The target was a DUF4649 family protein from Streptococcus.

Target sequence: MYELHYTDSYKIDRSLTFEQYSDLTRQFLGCLAIPDYLKVTSFTFNGEELGFQGTLGDVYNFISSDSFPKT

Starting nanobody, numbered sequentially along the chain: EVQLVESGGGLVQPGGSLRLSCAASGFGIRILIEGWFRQAPGQEREFVALIIASSGETDYEDSAKGRFTISRDNAKNTVYLQMNSLKPEDTGVYFCAAAASDLETGRFSRYWGQGTQVTVSS

Predicted starting complex, target first:
Amino acid sequence: MYELHYTDSYKIDRSLTFEQYSDLTRQFLGCLAIPDYLKVTSFTFNGEELGFQGTLGDVYNFISSDSFPKT
Amino acid sequence: EVQLVESGGGLVQPGGSLRLSCAASGFGIRILIEGWFRQAPGQEREFVALIIASSGETDYEDSAKGRFTISRDNAKNTVYLQMNSLKPEDTGVYFCAAAASDLETGRFSRYWGQGTQVTVSS
Repeated sequence: MYELHYTDSYKIDRSLTFEQYSDLTRQFLGCLAIPDYLKVTSFTFNGEELGFQGTLGDVYNFISSDSFPKT
Repeated sequence: EVQLVESGGGLVQPGGSLRLSCAASGFGIRILIEGWFRQAPGQEREFVALIIASSGETDYEDSAKGRFTISRDNAKNTVYLQMNSLKPEDTGVYFCAAAASDLETGRFSRYWGQGTQVTVSS
């Protein structure tokens, strides 16, 4: 399970959860209507921080990398 | 300006095949994820397939597994969807989608094509 926290335009912490990698990639390609400049505050896989730093827009490159944990 | 142009739709009988193409035009972008969604009349757009441009890794919705194949020609910035064993429930408008970054600004954007009609009918 992936968990992604970001700070919204009103400076409120929000979260998104994805059960598996396919949910993550499908949602980022076609479904998310969240501004890509918003700051990510936490990105975890099975409760462990992935060490991600950046915006929601930077997530596309991060999840596409060969080293990104999928299992 | 980035444009996605779909082609290859048409009318086929059940059990038939079609190959959809999506050509990306424009300079100064890096495509990261690309794929296909479909929309039947009165329905929401539904995921069909995607490909991760860097790794070639693919993902398919359940009914497409074993029947559809997504592939990408990086030199032509073109993605293909080979659709075999087509069924009437595959009928709809197929949209190409891409998530890409602008190499000059670093800004990420999603792009959609205009759609191509696929009709599976006896």

All structures and binding outcomes described here were computational predictions, and none came from an assay.

## Step 1: Position 57 in CDR2

Swapping the binder's glutamate 57 to tyrosine gave an interface predicted to be more stable, and this variant became the current lead. Glutamate had formed a salt bridge with target Lys70, whereas tyrosine lay against target Tyr21. Binder Arg110 also gained a hydrogen bond to target Tyr60. The aromatic contact was plausibly worth more than the ion pair it replaced.

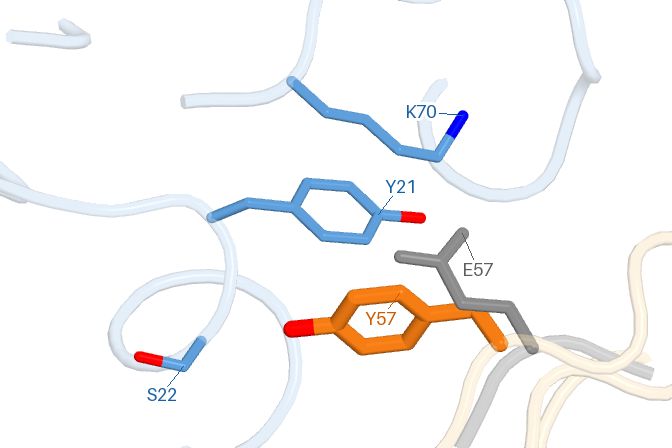
Glutamate 57 to tyrosine, with the old side chain in gray, the new one in orange, and target Tyr21, Ser22 and Lys70 in blue. In every panel, a dashed line is a polar contact in that particular model; the description keeps to bonds found in a majority of the models.

## Step 2: Position 97 in CDR3

With alanine 97 changed to phenylalanine, the binder was expected to bind far less strongly. Alanine had rested against target Leu29, but the variant could not be placed reliably on the target. A ring may simply have been too bulky there, and alanine stayed.

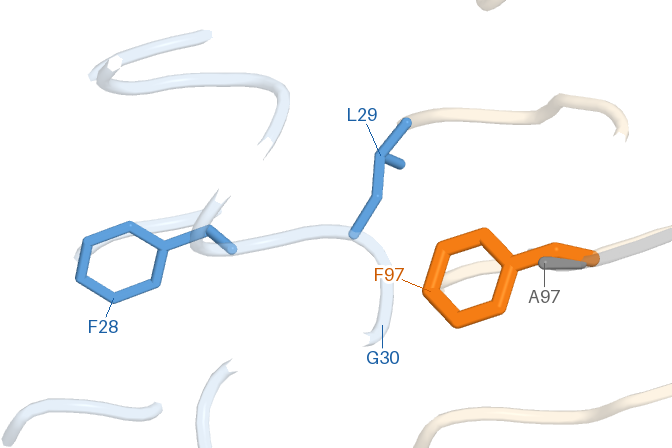
Alanine 97 to phenylalanine, with target Phe28, Leu29 and Gly30.

## Step 3: Position 99 in CDR3

Given the swap of alanine 99 to tyrosine, the model expected diminished binding. Tyrosine kept alanine's contact with target Tyr60 and added a hydrogen bond to the backbone of target Gly57, but binder Phe108 lost touch with target Gly57 and Asp58. The larger residue may have displaced its neighbor, and it was not kept.

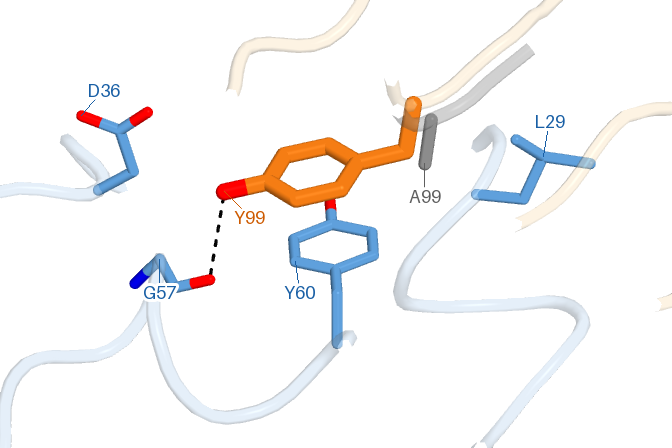
Alanine 99 to tyrosine, with target Leu29, Asp36, Gly57 and Tyr60.

## Step 4: Positions 32, 108 and 110

For the binder combining leucine 32 to asparagine, phenylalanine 108 to tyrosine and arginine 110 to leucine, predicted affinity declined. Asn32 traded packing against target Tyr60 and Asn61 for a hydrogen bond to the latter, and Tyr108 reached target Asp36 while leaving Asp58 and Asn61. Leu110 could not reproduce arginine's hydrogen bonds to target Tyr60 and the backbone of target Leu32. No single swap could be blamed, and all were dropped.

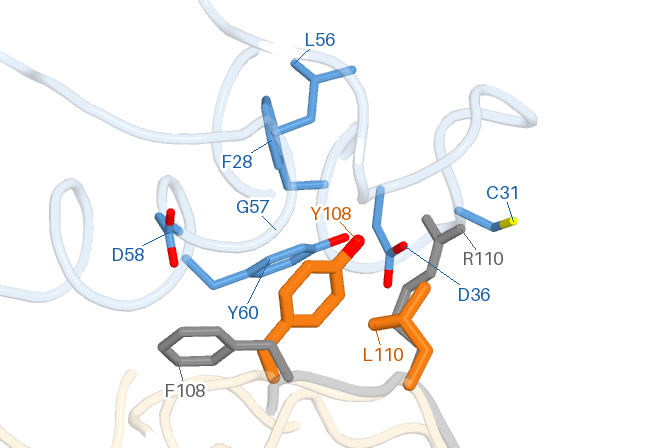
Arginine 110 to leucine and phenylalanine 108 to tyrosine, with target residues including Cys31, Asp36, Gly57 and Tyr60.

## Step 5: Phenylalanine at 57

Changing tyrosine 57 to phenylalanine was predicted to reduce binding, so tyrosine remained. The ring still met target Tyr21, and binder Asp59 gained a contact with target Ser22. The missing hydroxyl seemed to matter, although the contacts did not show why.

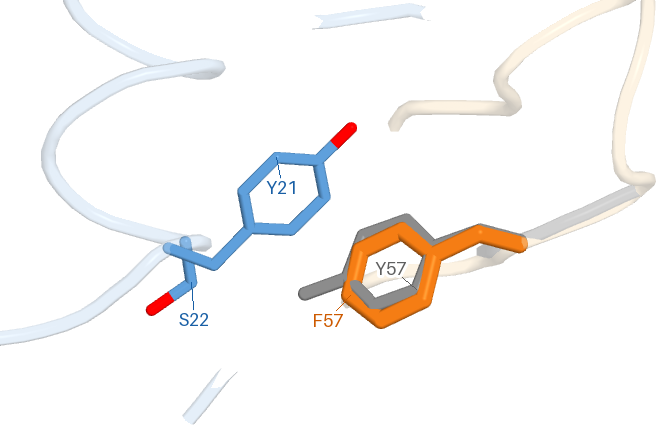
Tyrosine 57 to phenylalanine, with target Tyr21 and Ser22.

## Step 6: Tryptophan at 57

After the swap of tyrosine 57 to tryptophan, the modelled interface was about as stable as before, and the current lead stood. The indole covered target Tyr21 and Ser22, while binder Arg110 added a hydrogen bond to the backbone of target Gly30. Like tyrosine, tryptophan combines an aromatic surface with a polar group, which may explain why it fared better than phenylalanine.

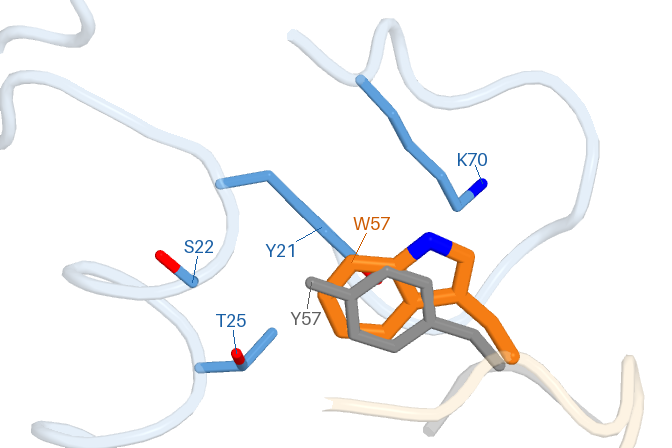
Tyrosine 57 to tryptophan, with target Tyr21, Ser22, Thr25 and Lys70.

## Step 7: Asparagine at 110

With arginine 110 changed to asparagine, the binder was expected to bind about as strongly. Asparagine kept the hydrogen bond to target Tyr60, touched target Cys31, and bonded to the target backbone at Phe28 and Leu29 instead of Leu32. A shorter polar residue could apparently do similar work, but arginine was retained.

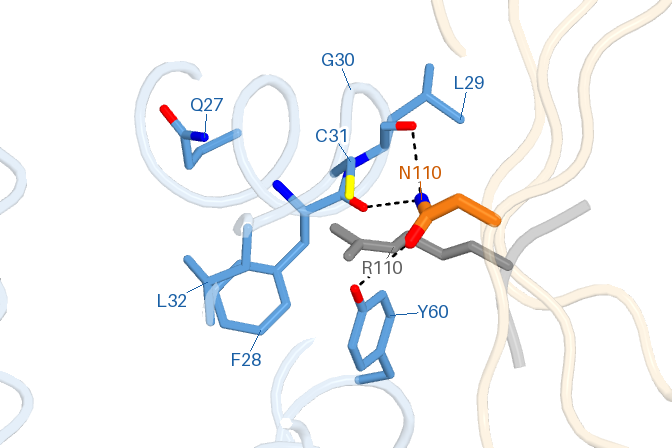
Arginine 110 to asparagine, with target Gln27 through Leu32 and Tyr60.

## Step 8: Asparagine at 108

Given phenylalanine 108 to asparagine, the model expected essentially unaltered binding, and the swap was not adopted. The ring had spread over target Gly57, Asp58, Tyr60 and Asn61. Asparagine kept the Tyr60 contact and hydrogen-bonded to the Gly57 backbone, suggesting that a polar bond could offset the lost packing.

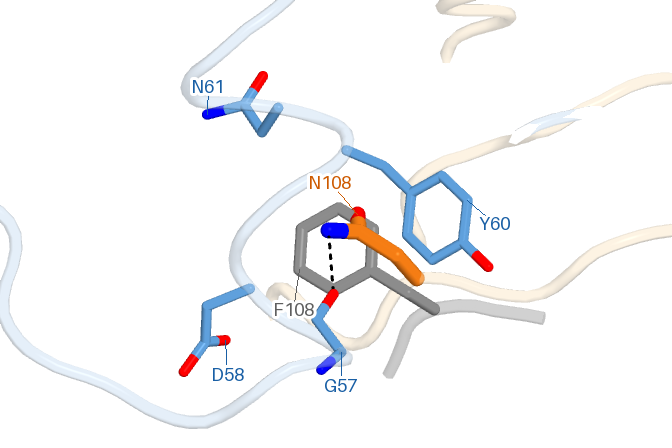
Phenylalanine 108 to asparagine, with target Gly57, Asp58, Tyr60 and Asn61.

## Step 9: Position 59 in CDR2

For the aspartate 59 to histidine variant, computed affinity held roughly steady, leaving the current lead in place. Target Arg26 lost both its salt bridge to this position and its hydrogen bond to the backbone of binder Tyr60. New contacts, of His59 with target Ser22 and of binder Ile52 with target Thr25, may have compensated.

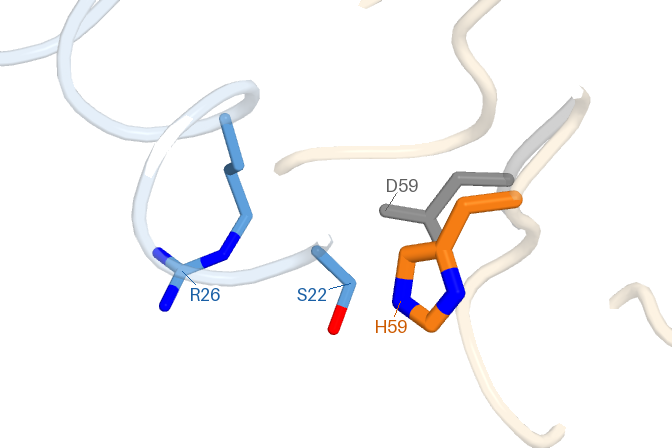
Aspartate 59 to histidine, with target Ser22 and Arg26.

## Step 10: Valine at 57

The prediction for tyrosine 57 to valine was reduced binding, and the swap was set aside. Valine made no lasting contact with the target, and binder Arg110 lost its hydrogen bond to target Tyr60. The branched side chain was probably too short to reach target Tyr21.

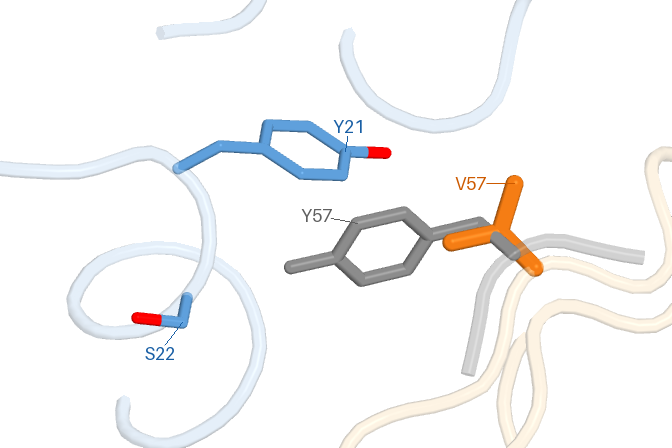
Tyrosine 57 to valine, with target Tyr21 and Ser22.

## Step 11: Tyrosine at 110

Swapping arginine 110 to tyrosine left an interface predicted to be less stable, so arginine stayed. Tyrosine still hydrogen-bonded to target Tyr60 and the target backbone. However, binder Ala97, Phe108 and Trp112 lost their respective contacts with target Leu29, Asp58 and Gly30. The rigid ring may have made its own bonds at the expense of the surrounding fit.

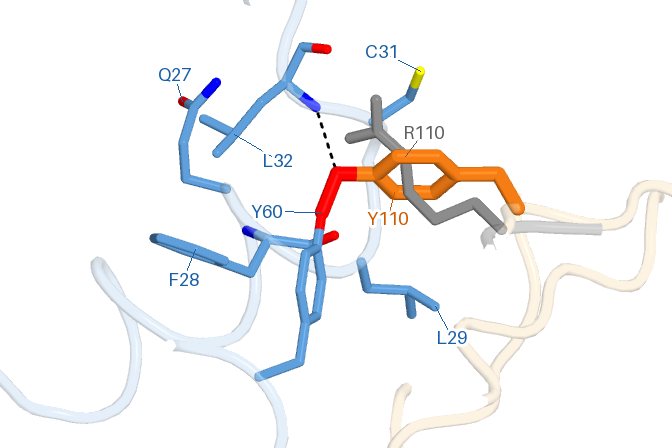
Arginine 110 to tyrosine, with target residues including Phe28, Cys31, Leu32 and Tyr60.

## Step 12: Methionine at 99

With alanine 99 changed to methionine, the binder was expected to bind less strongly, and the current lead was kept. Methionine touched target Leu29 as well as Tyr60, and no contacts were lost, so these gave no direct explanation. Even a flexible side chain may have been too large for the site.

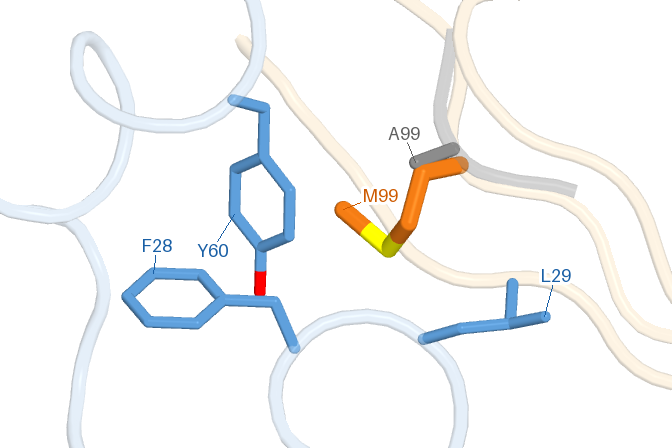
Alanine 99 to methionine, with target Phe28, Leu29 and Tyr60.

## Step 13: Position 55 in CDR2

Given serine 55 to asparagine, the model expected much the same binding, and serine remained. Serine had only grazed target Asp66, whereas asparagine formed a hydrogen bond with it. Such a bond may gain little when both partners must give up bonds to water to make it.

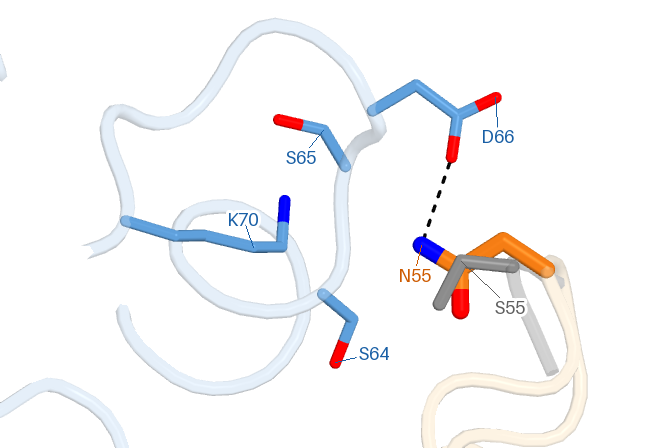
Serine 55 to asparagine, with target Ser64, Ser65, Asp66 and Lys70.

## Step 14: Position 50 in CDR2

For the leucine 50 to proline variant, predicted affinity fell, and the swap was discarded. Leucine had spanned target Thr25, Arg26 and Leu29, but proline reached only Thr25. Contacts shifted widely: binder Tyr57 met target Lys70, for example, while binder Ser54 lost its hydrogen bond to the backbone of target Ser64. Proline, which constrains the main chain, may have altered how the binder sat.

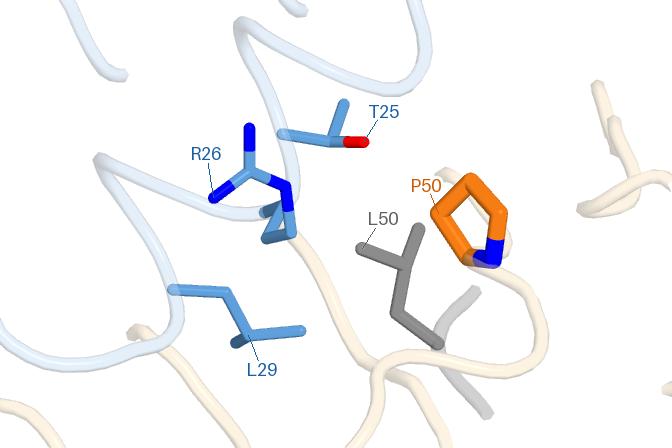
Leucine 50 to proline, with target Thr25, Arg26 and Leu29.

## Step 15: Phenylalanine at 99

Changing alanine 99 to phenylalanine was predicted to weaken binding, so alanine was retained. The ring lay against target Tyr60, as alanine had, but binder Leu32 lost its contact with that residue. Together with tyrosine and methionine, this pointed to limited room at position 99.

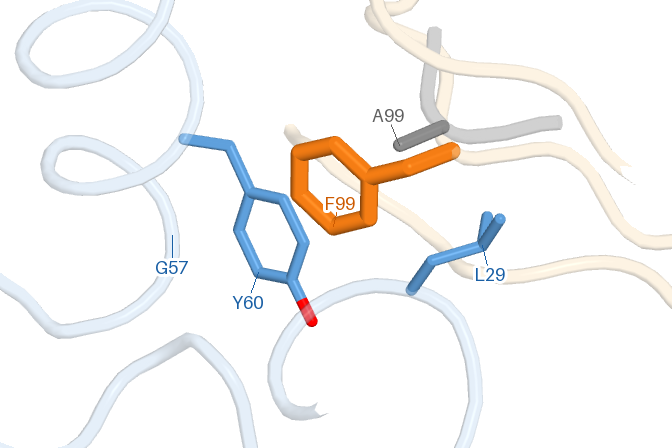
Alanine 99 to phenylalanine, with target Leu29, Gly57 and Tyr60.

## Step 16: Positions 34, 101 and 102

After the joint swaps of glutamate 34 to threonine, serine 101 to methionine and aspartate 102 to asparagine, the modelled interface was more stable, and all three entered the current lead. Position 34 only brushed target Leu29 before and after, and the other two had no persistent target contact. Elsewhere, binder Ile52 met target Tyr21 and binder Arg110 bonded to the backbone of target Leu29, but both contacts had also appeared in poorer variants. Removing two negative charges may have helped, though no swap could be credited alone.

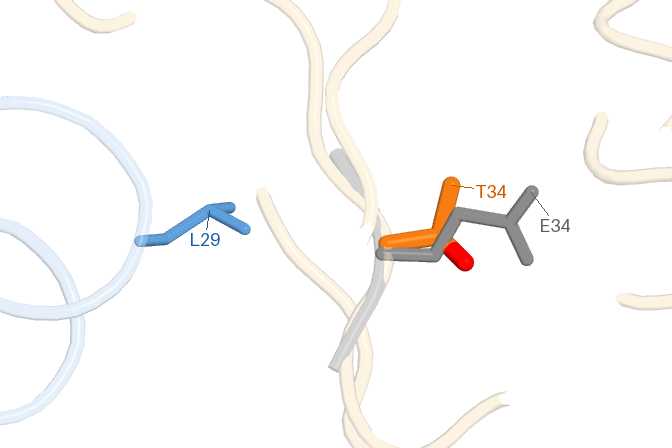
Glutamate 34 to threonine, with target Leu29.

## Step 17: Glycine at 108

With phenylalanine 108 changed to glycine, the binder was expected to bind more strongly, and it became the current lead. The ring's broad packing gave way to a hydrogen bond between the backbones of Gly108 and target Gly57, while binder Met101 came to rest on target Asn61. Glycine's small size and flexibility may have let the loop settle closer than phenylalanine or asparagine allowed.

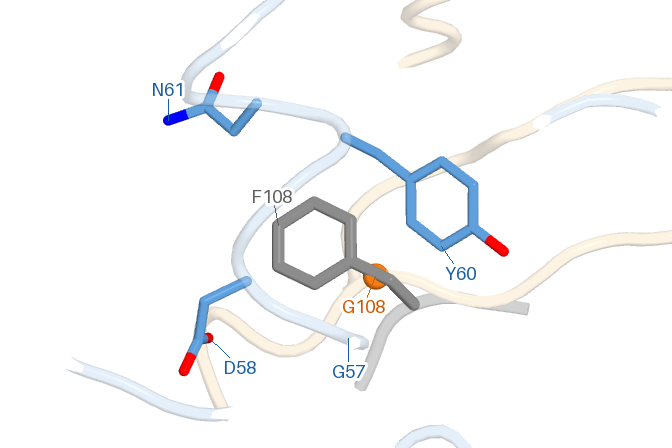
Phenylalanine 108 to glycine, with target Gly57, Asp58, Tyr60 and Asn61.

## Step 18: Positions 35, 55 and 110

Given glycine 35 to glutamate, serine 55 to threonine and arginine 110 to serine together, the model expected greatly diminished binding, and none was kept. No dependable bound arrangement emerged. Previously, Gly35 and Ser55 had lightly touched target Leu29 and Asp66, respectively, and Arg110 had bonded to the target backbone at Phe28 and Leu32. A charge beside target Leu29 or the loss of arginine's reach could have been responsible, but the effects could not be separated.

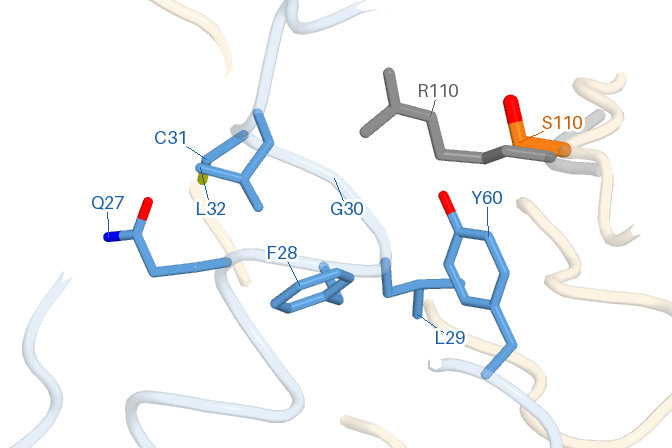
Arginine 110 to serine, laid onto the earlier design's pose, with target Gln27 through Leu32 and Tyr60.

## The best design and what the target favored

The design from step 17 ranked highest, with predicted binding far better than that of the starting nanobody. It carried glutamate 34 to threonine, glutamate 57 to tyrosine, serine 101 to methionine, aspartate 102 to asparagine and phenylalanine 108 to glycine.

Final sequence: EVQLVESGGGLVQPGGSLRLSCAASGFGIRILITGWFRQAPGQEREFVALIIASSGYTDYEDSAKGRFTISRDNAKNTVYLQMNSLKPEDTGVYFCAAAAMNLETGRGSRYWGQGTQVTVSS

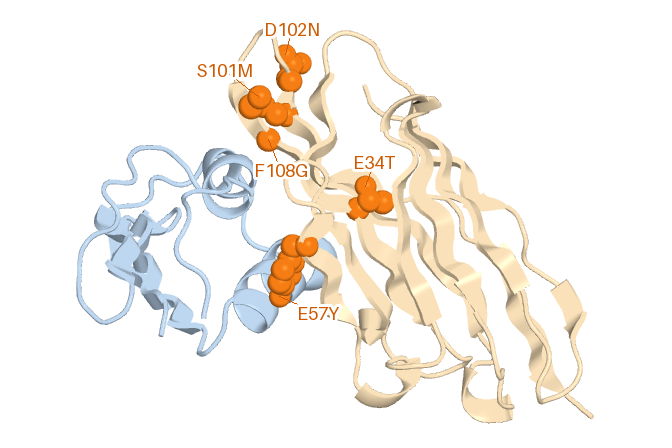
The whole final complex, with the target in pale blue, the binder in pale orange and the side chains that differ from the start as orange spheres.

The predictions favored a close, nonpolar fit around target Leu29 and Gly30, supplied by binder Ile33, Phe37, Leu50, Ala97 and Trp112, with binder Leu32 and Ala99 against target Tyr60. They preferred small alanines at binder positions 97 and 99, and glycine at 108, where the two backbones met. Position 57 was best served by an aromatic residue with a polar group, tyrosine or tryptophan, against target Tyr21. Position 110 suited arginine or asparagine, each able to hydrogen-bond to the target backbone. Binder Thr34, Met101 and Asn102 were supported only as a group.

The salt bridge from binder Asp59 to target Arg26 appeared replaceable, and an added hydrogen bond to target Asp66 brought no clear gain. The predictions argued against bulk at 97 or 99, proline at 50, tyrosine at 110, and glutamate, valine or phenylalanine at 57. Overall, they favored side chains that suited the available space over those that merely added contacts.